The target is UbiE, a C-methylase of ubiquinone/menaquinone biosynthesis from Carnobacteriaceae.

Target sequence: MTRKSSKLVPALRFRCLTVLYDPLMKWAQEETFKNRFIAQAELLPEQRVLDVGCGTGTLALMLKDTQPRATVMGLDADPEVLKLAQKKAQNSNIDISFHQGLSSHLPFDAAVFDHVFSSLLFHHLTLEMKHKTLQEAFRVLAPGGSLHILDFDKPQSFWMRLAFYPVQVLDGFETTRNHVTGILLEALREEGFEDIHETNQFNTIVGTVHMYSANKPY

Starting design, a 67-residue minibinder: MTPAEQLARLPPIDGLTFEEFVAWRREVAAGGASHEEQREARTTAKKWRLEANRLGITDAQFAALLR

Here is the predicted structure of the unmutated complex.
């Protein structure tokens, strides 16, 4: 009688809630690490900010919302995502300029930005393109300006390290972290950045998000 | 007036006059400072740069004062 219907109805409600709950939890995690990423810059009024690889403009909009008196620009190579970014900014009545261009050849003069942000861009780049992108970020930053990088550890690199770990003594997290982090940190040093460090990391089920900061000398 | 003299006349930022800030930044840059202290010095430097820009001091002129 009602027990059969009660079991089926709760199970269907739990499945529907589980499907909705998973997207909400993922969204909350993304908001958390994006907010921490923005906070590390300690944005001041009238600062000039570039988001390289801005995509649909989510981070650029969050930057402008955090400091409405900052000048925020977004750059992406894909004109389709820039159309969406422009529409989002217009619909929110938020003043952000979007530019089409390559991270390896930024369409800006030298020394015009106080902050450059890059989210989920560098892990797609070859080592050569990492260096070219860092060279351009360095060029467009004013002396004393800051570069902020949020990047992702690839799952295949994680699986490869895990598969070969049985023959190694398990060291601390700092030793493992140095292996994964070292390529980007070395590229940053080679391109002239100083005060280079990893500011945060977040473990997710699909990999690790790393946050870095680096500064252009005076 | 020189850029250094213009900045020296401003009220303290983060509790430091411009001359005190430059001395502190040099001490931090010499090493041994914590990462938090390095971050604080950079934040204060950015506040001074904004004031310098409002006075018409270029980023290059400001950078030269900090070297």
């Amino acid at each position: 009688m009602t027990r059969k219907s009660s079991k089926l109805v709760p199970a269907l409600r739990f499945r529907c809630l589980t499907v909705l709950y998973d997207p909400l939890m993922k969204w909350a995690q993304e908001e958390t690490f994006k907010n921490r990423f923005i906070a590390q810059a300690e944005l001041l009024p009238e600062q000039r900010v570039l988001d390289v690889g801005c995509g649909t403009g989510t981070l650029a909009l969050m930057l402008k919302d955090t400091q409405p008196r900052a000048t925020v620009m977004g750059l992406d190579a894909d004109p389709e995502v820039l159309k969406l970014a422009q529409k989002k900014a217009q619909n929110s009545n938020i003043d952000i300029s979007f530019h089409q261009g390559l991270s390896s050849h930024l369409p800006f003069d030298a020394a015009v930005f106080d902050h450059v942000f890059s989210s989920l861009l560098f892990h797609h780049l070859t080592l050569e393109m990492k260096h070219k992108t860092l060279q351009e970020a360095f060029r467009v930053l004013a002396p004393g300006g800051s570069l902020h990088i949020l990047d992702f550890d690839k799952p295949q690199s994680f699986w490869m390290r895990l598969a070969f770990y049985p023959v190694q003594v398990l060291d601390g997290f700092e030793t493992t972290r140095n292996h994964v982090t070292g390529i980007l940190l070395e590229a940053l040093r080679e391109e002239g950045f100083e005060d280079i460090h990893e500011t945060n990391q977040f473990n997710t089920i699909v990999g690790t998000v790393h946050m870095y900061s680096a500064n252009k000398p005076y | 007036m020189t850029p250094a003299e213009q900045l020296a006349r401003l009220p303290p930022i983060d509790g430091l006059t411009f001359e005190e800030f430059v001395a502190w930044r040099r001490e931090v840059a010499a090493g041994g400072a914590s990462h938090e202290e390095q971050r604080e010095a950079r934040t204060t430097a950015k506040k001074w740069r904004l004031e310098a820009n409002r006075l018409g001091i270029t980023d290059a002129q400001f950078a030269a004062l900090l070297r």

The site on the target consists mostly of loops, which carry Glu42, Leu44 to Gln47, Asp114, Ala142, Pro143, Asp195 and Tyr218, alongside strand residues such as Arg48, Ser146 and Asn215. The binder faces it mainly with helices 3 and 4.

All structures and outcomes here are computed, with no laboratory measurement behind them. Each mutant makes one swap in the running best, initially the starting design, and is judged against it.

## Mutant 1: N53R

What happens when Asn53, in binder helix 3, becomes arginine?

Result: The swap is predicted to be strongly beneficial. Asn53 has no steady partner, whereas Arg53 forms a salt bridge with target Asp114. It also lies near the positive target Arg48, while binder Arg49 no longer does. The new charge pair probably outweighs any repulsion, and N53R is carried forward.

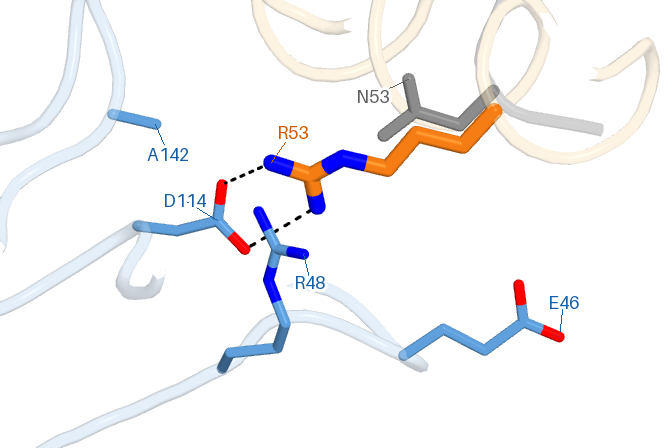
N53R with target Glu46, Arg48, Asp114 and Ala142, showing the old side chain in gray, the new in orange and target residues in blue. The close-ups each come from a single predicted structure, whose polar contacts are dashed; the text goes by what most predictions agree on, which may be fewer bonds.

## Mutant 2: F62H

How does histidine fare in place of Phe62, in binder helix 4?

Result: It is predicted to be deleterious. Phe62 rests against target Tyr218, which histidine only grazes. The smaller, more polar ring likely covers the tyrosine less well, and Phe62 stays.

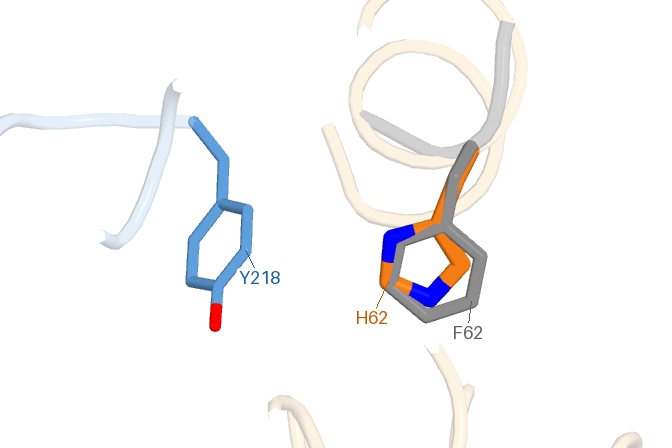
F62H beside target Tyr218.

## Mutant 3: A63F

What does phenylalanine do at binder position 63, also in helix 4?

Result: This mutant is predicted to be strongly deleterious and is dropped. Ala63 nestles against target Pro143 and Tyr218. With phenylalanine, the binder cannot be placed reliably on the target, so the new contacts are unknown. A plausible inference is that the ring is too large for the space.

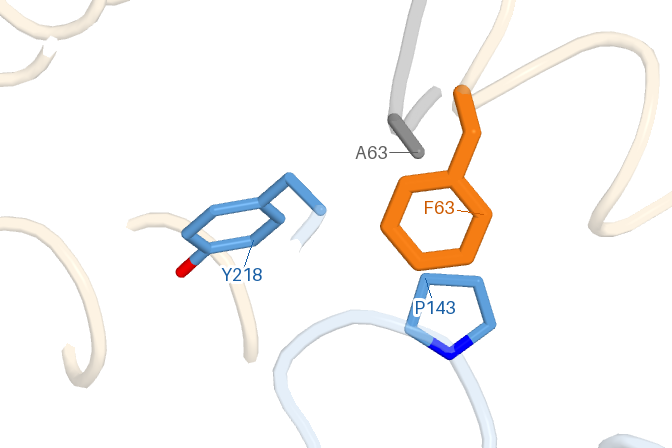
A63F with target Pro143 and Tyr218.

## Mutant 4: L66I

What follows from exchanging Leu66, in binder helix 4, for isoleucine?

Result: The exchange is predicted to be neutral. Both isomers lie against target Tyr218, suggesting that this hydrophobic contact tolerates either branching pattern. The running best keeps leucine.

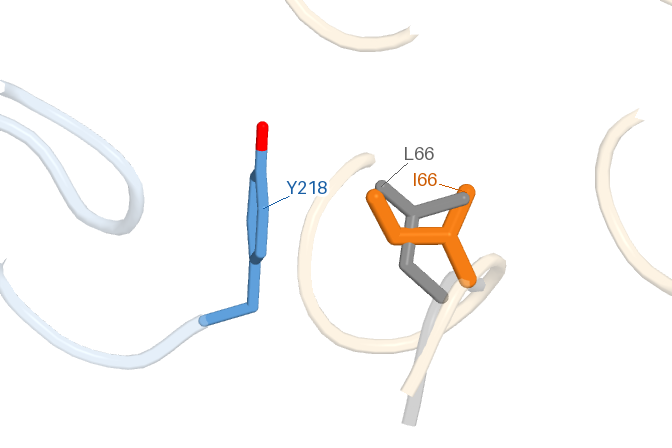
L66I beside target Tyr218.

## Mutant 5: R25F

How does the design respond when Arg25, in binder helix 2, becomes phenylalanine?

Result: The effect is predicted to be neutral. Either side chain leans on target Tyr218, so the charge seems dispensable. Binder Arg42 gains a salt bridge with target Glu194 and contact with target Asn215, without a net advantage. Arg25 stays.

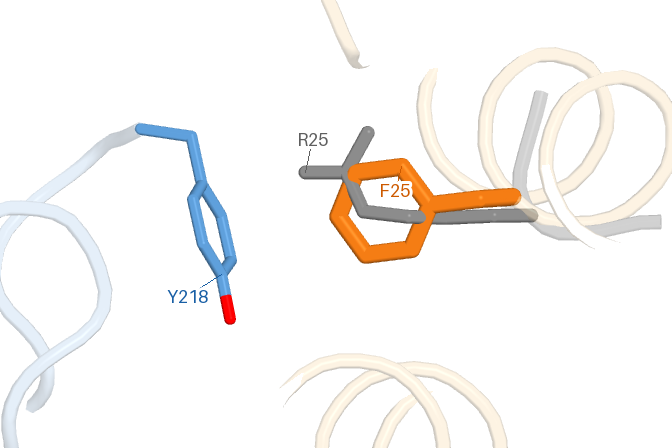
R25F beside target Tyr218.

## Mutant 6: R39Y

What is the effect of tyrosine in place of Arg39, in binder helix 3?

Result: Tyrosine is predicted to be deleterious. Arg39 forms a salt bridge with target Glu42. Tyr39 touches and hydrogen-bonds to that glutamate, but binder Thr43 loses its own hydrogen bond to it. An uncharged hydroxyl appears to be a poor substitute for the charge pair, and the swap is set aside.

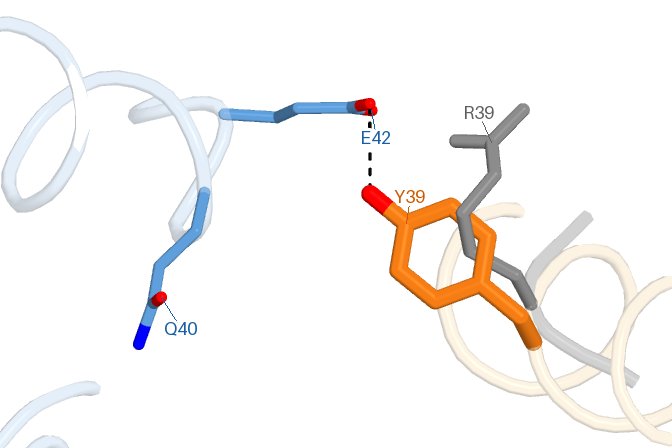
R39Y with target Gln40 and Glu42.

## Mutant 7: T43Q

What if Thr43, in binder helix 3, becomes glutamine?

Result: The swap is predicted to be beneficial. Thr43 hydrogen-bonds to target Glu42, while Gln43 bonds to that residue's backbone and also lies against it. The longer side chain may fit more closely while leaving the carboxylate to binder Arg39. T43Q joins N53R in the running best.

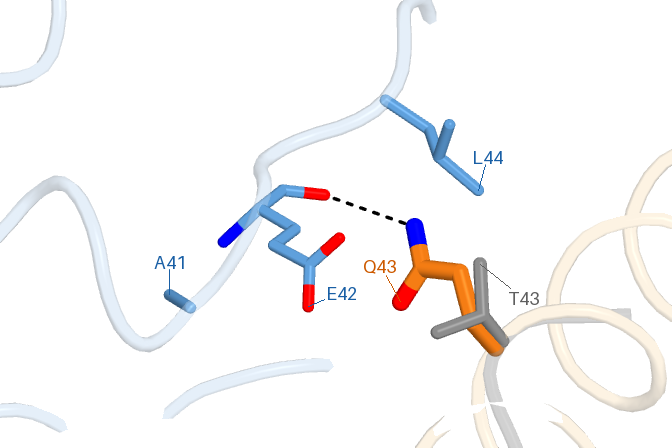
T43Q with target Ala41, Glu42 and Leu44.

## Mutant 8: R25F

With Gln43 now in the binder, how does R25F in helix 2 fare?

Result: Again it is predicted to be neutral. Phenylalanine takes over arginine's contact with target Tyr218, this time with no gains elsewhere. Both seem to offer an adequate surface, and the running best is unchanged.

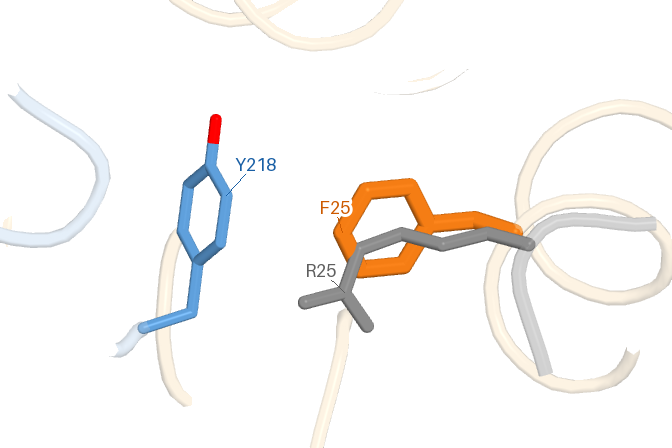
R25F shown with target Tyr218.

## Mutant 9: K46T

What comes of replacing Lys46, in binder helix 3, with threonine?

Result: The replacement is predicted to be deleterious. Lys46 hydrogen-bonds to target Ser146, whereas the shorter threonine settles against target Leu44. Binder Arg49 gains hydrogen bonds to target Tyr218 and the Gly144 backbone, and binder Arg42 meets target Asn215. These apparently fail to make up for lysine's reach, so Lys46 stays.

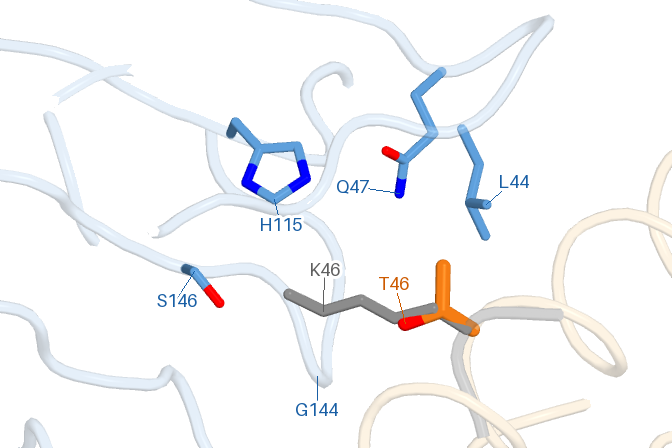
K46T with target Leu44, Gln47, His115, Gly144 and Ser146.

## Mutant 10: R53Q

How does glutamine compare with arginine at position 53 of binder helix 3?

Result: Glutamine is predicted to be strongly deleterious. The salt bridge from this position to target Asp114 disappears, Gln53 merely brushes target Arg48, and binder Arg49 is again close to that like charge. A long polar side chain seems insufficient without a positive tip. Arg53 is retained.

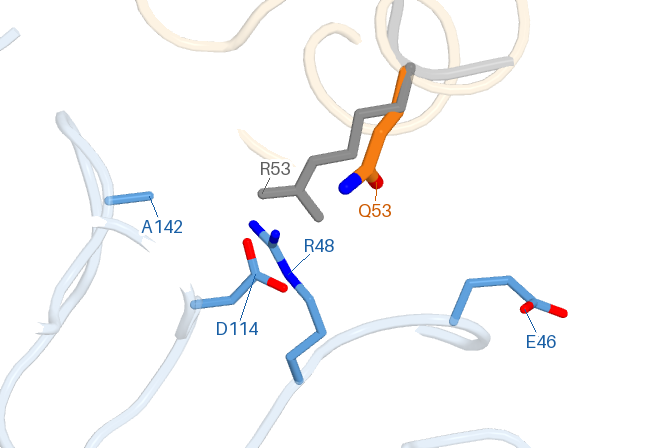
R53Q with target Glu46, Arg48, Asp114 and Ala142.

## Mutant 11: Q38S

What happens when Gln38, in binder helix 3, is shortened to serine?

Result: The change is predicted to be neutral and is not kept. Gln38 only skims target Asp195, and serine has no consistent contact, so there is probably little to lose here.

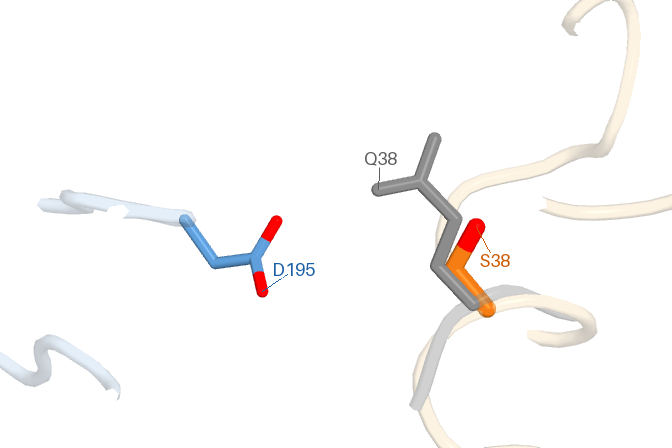
Q38S with target Asp195.

## Mutant 12: K47L

What does leucine do in place of Lys47, in binder helix 3?

Result: It is predicted to be deleterious, and lysine stays. Both side chains sit against target Leu44, so the contacts do not explain the difference. Matching one leucine with another is no guarantee of improvement.

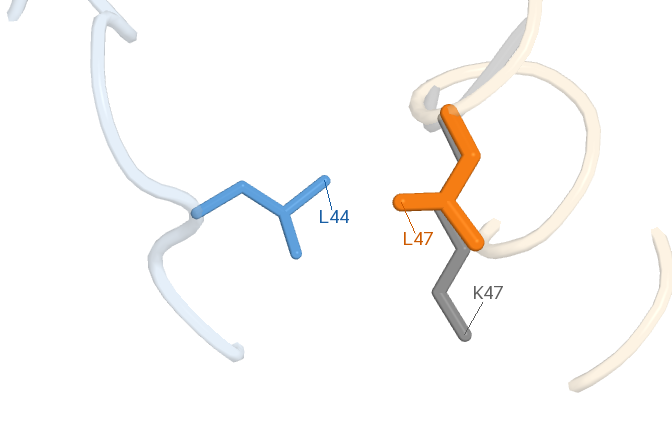
K47L beside target Leu44.

## Mutant 13: H35R

What if His35, in binder helix 3, becomes arginine?

Result: This mutant is predicted to be neutral. His35 rests on target His197, which arginine scarcely touches. Binder Arg39 gains packing against target Glu42, while binder Ala45 loses contact with target Tyr218. These shifts may be minor or may cancel, and His35 remains.

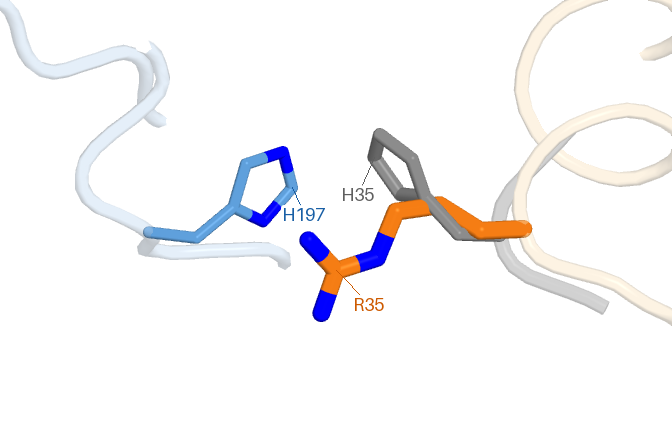
H35R with target His197.

## Mutant 14: A63Y

How does tyrosine fare in place of Ala63, in binder helix 4?

Result: The swap is predicted to be strongly deleterious. Tyr63 keeps alanine's contacts with target Pro143 and Tyr218 and adds a hydrogen bond to the Pro143 backbone. Binder Arg42 also gains contact with target Asn215 and Tyr218, and binder Arg54 pairs with target Glu46.

However, binder Phe62 and Arg67 both lose their hold on target Tyr218, including Arg67's hydrogen bond to its backbone. As with phenylalanine, bulk probably disrupts the seating of helix 4. Ala63 stays.

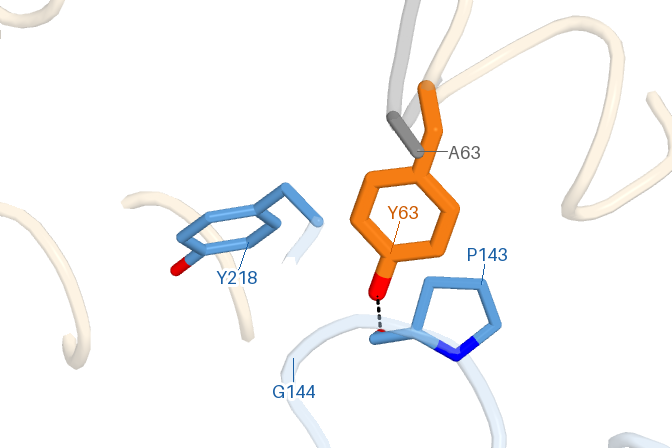
A63Y with target Pro143, Gly144 and Tyr218.

## Mutant 15: L50E

What follows when Leu50, in binder helix 3, becomes glutamate?

Result: Glutamate is predicted to be strongly deleterious. Leu50 fits against target Leu44, Glu46 and Gln47. Glu50 gives up that packing and brings a negative charge near target Asp114. Lost hydrophobic contact and repulsion likely both contribute, and leucine is retained.

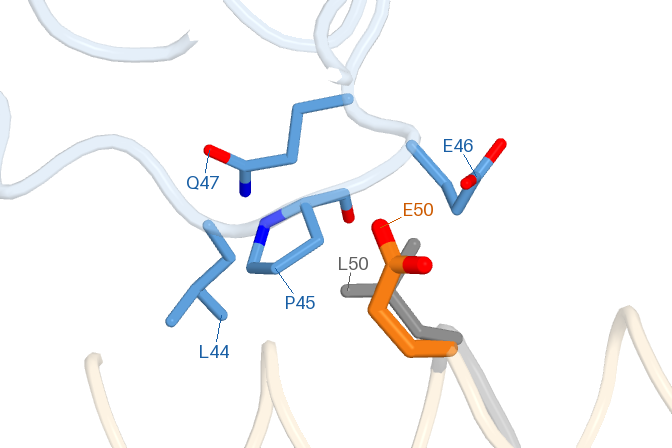
L50E with target Leu44, Pro45, Glu46 and Gln47.

## Mutant 16: R49Q

What is the effect of glutamine in place of Arg49, in binder helix 3?

Result: It is predicted to be beneficial. Gln49 gives up arginine's salt bridge with target Asp114, keeps the hydrogen bond to the target Pro143 backbone, and both touches and hydrogen-bonds to target Tyr218. Binder Arg42 and Asp59 gain contact with target Asn215 and Pro143, respectively, while binder Arg25 leaves the tyrosine.

Because binder Arg53 already pairs with target Asp114, position 49 may be more useful engaging the tyrosine. R49Q enters the running best.

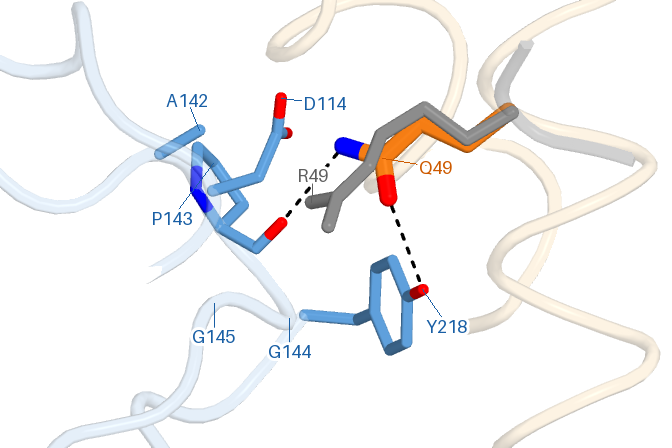
R49Q with target Asp114, Ala142, Pro143, Gly144, Gly145 and Tyr218.

## Mutant 17: R53D

What happens when Arg53, in binder helix 3, becomes aspartate?

Result: The charge reversal is predicted to be strongly deleterious. Asp53 has no steady target contact, so the salt bridge with target Asp114 is gone. Binder Gln49 loses its hydrogen bond to target Tyr218, although binder Arg25 returns to that residue. Like asparagine and glutamine, aspartate lacks the positive charge this position appears to need. Arg53 stays.

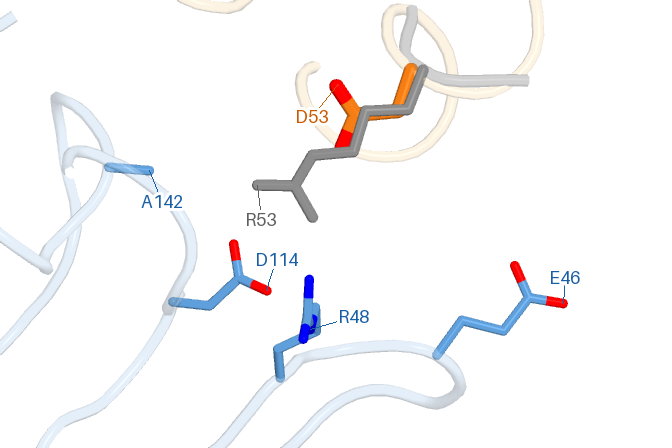
R53D with target Glu46, Arg48, Asp114 and Ala142.

## What the target wants

The best design overall carries N53R, T43Q and R49Q. It is predicted to be far better than the start, and its interface is modelled with confidence.

Final sequence: MTPAEQLARLPPIDGLTFEEFVAWRREVAAGGASHEEQREARQTAKKWQLEARRLGITDAQFAALLR

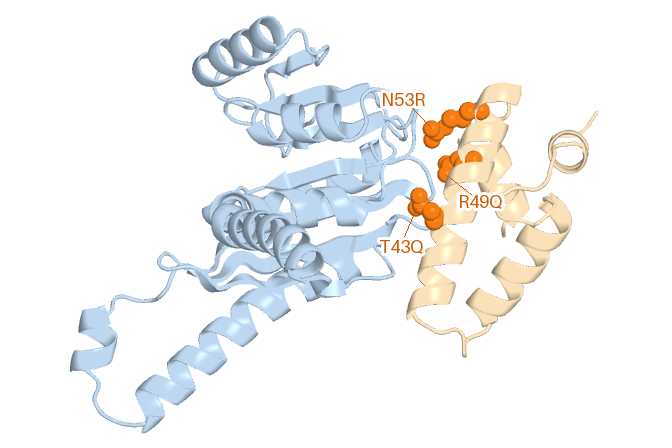
The final complex, with the target in pale blue, the binder in pale orange and the side chains that differ from the start as orange spheres.

Along binder helix 3, the predictions favor long, positive side chains where partners are within reach: above all Arg53 for target Asp114, then Arg39 for target Glu42 and Lys46 for target Ser146. They favor glutamine at binder positions 43 and 49, where it combines backbone hydrogen bonding with packing. Beside target Leu44, they prefer hydrophobic leucine at binder position 50 and, for unclear reasons, lysine at 47.

On binder helix 4, they favor aromatic Phe62 against target Tyr218 and a small Ala63 against target Pro143 and Tyr218, with leucine or isoleucine at 66. Binder positions 25, 35 and 38 tolerate the swaps tried.

The binder changes most strongly disfavored are an aromatic ring at 63, an acid at 50 and loss of the positive charge at 53. The predictions also advise against tyrosine at 39, threonine at 46, leucine at 47 and histidine at 62.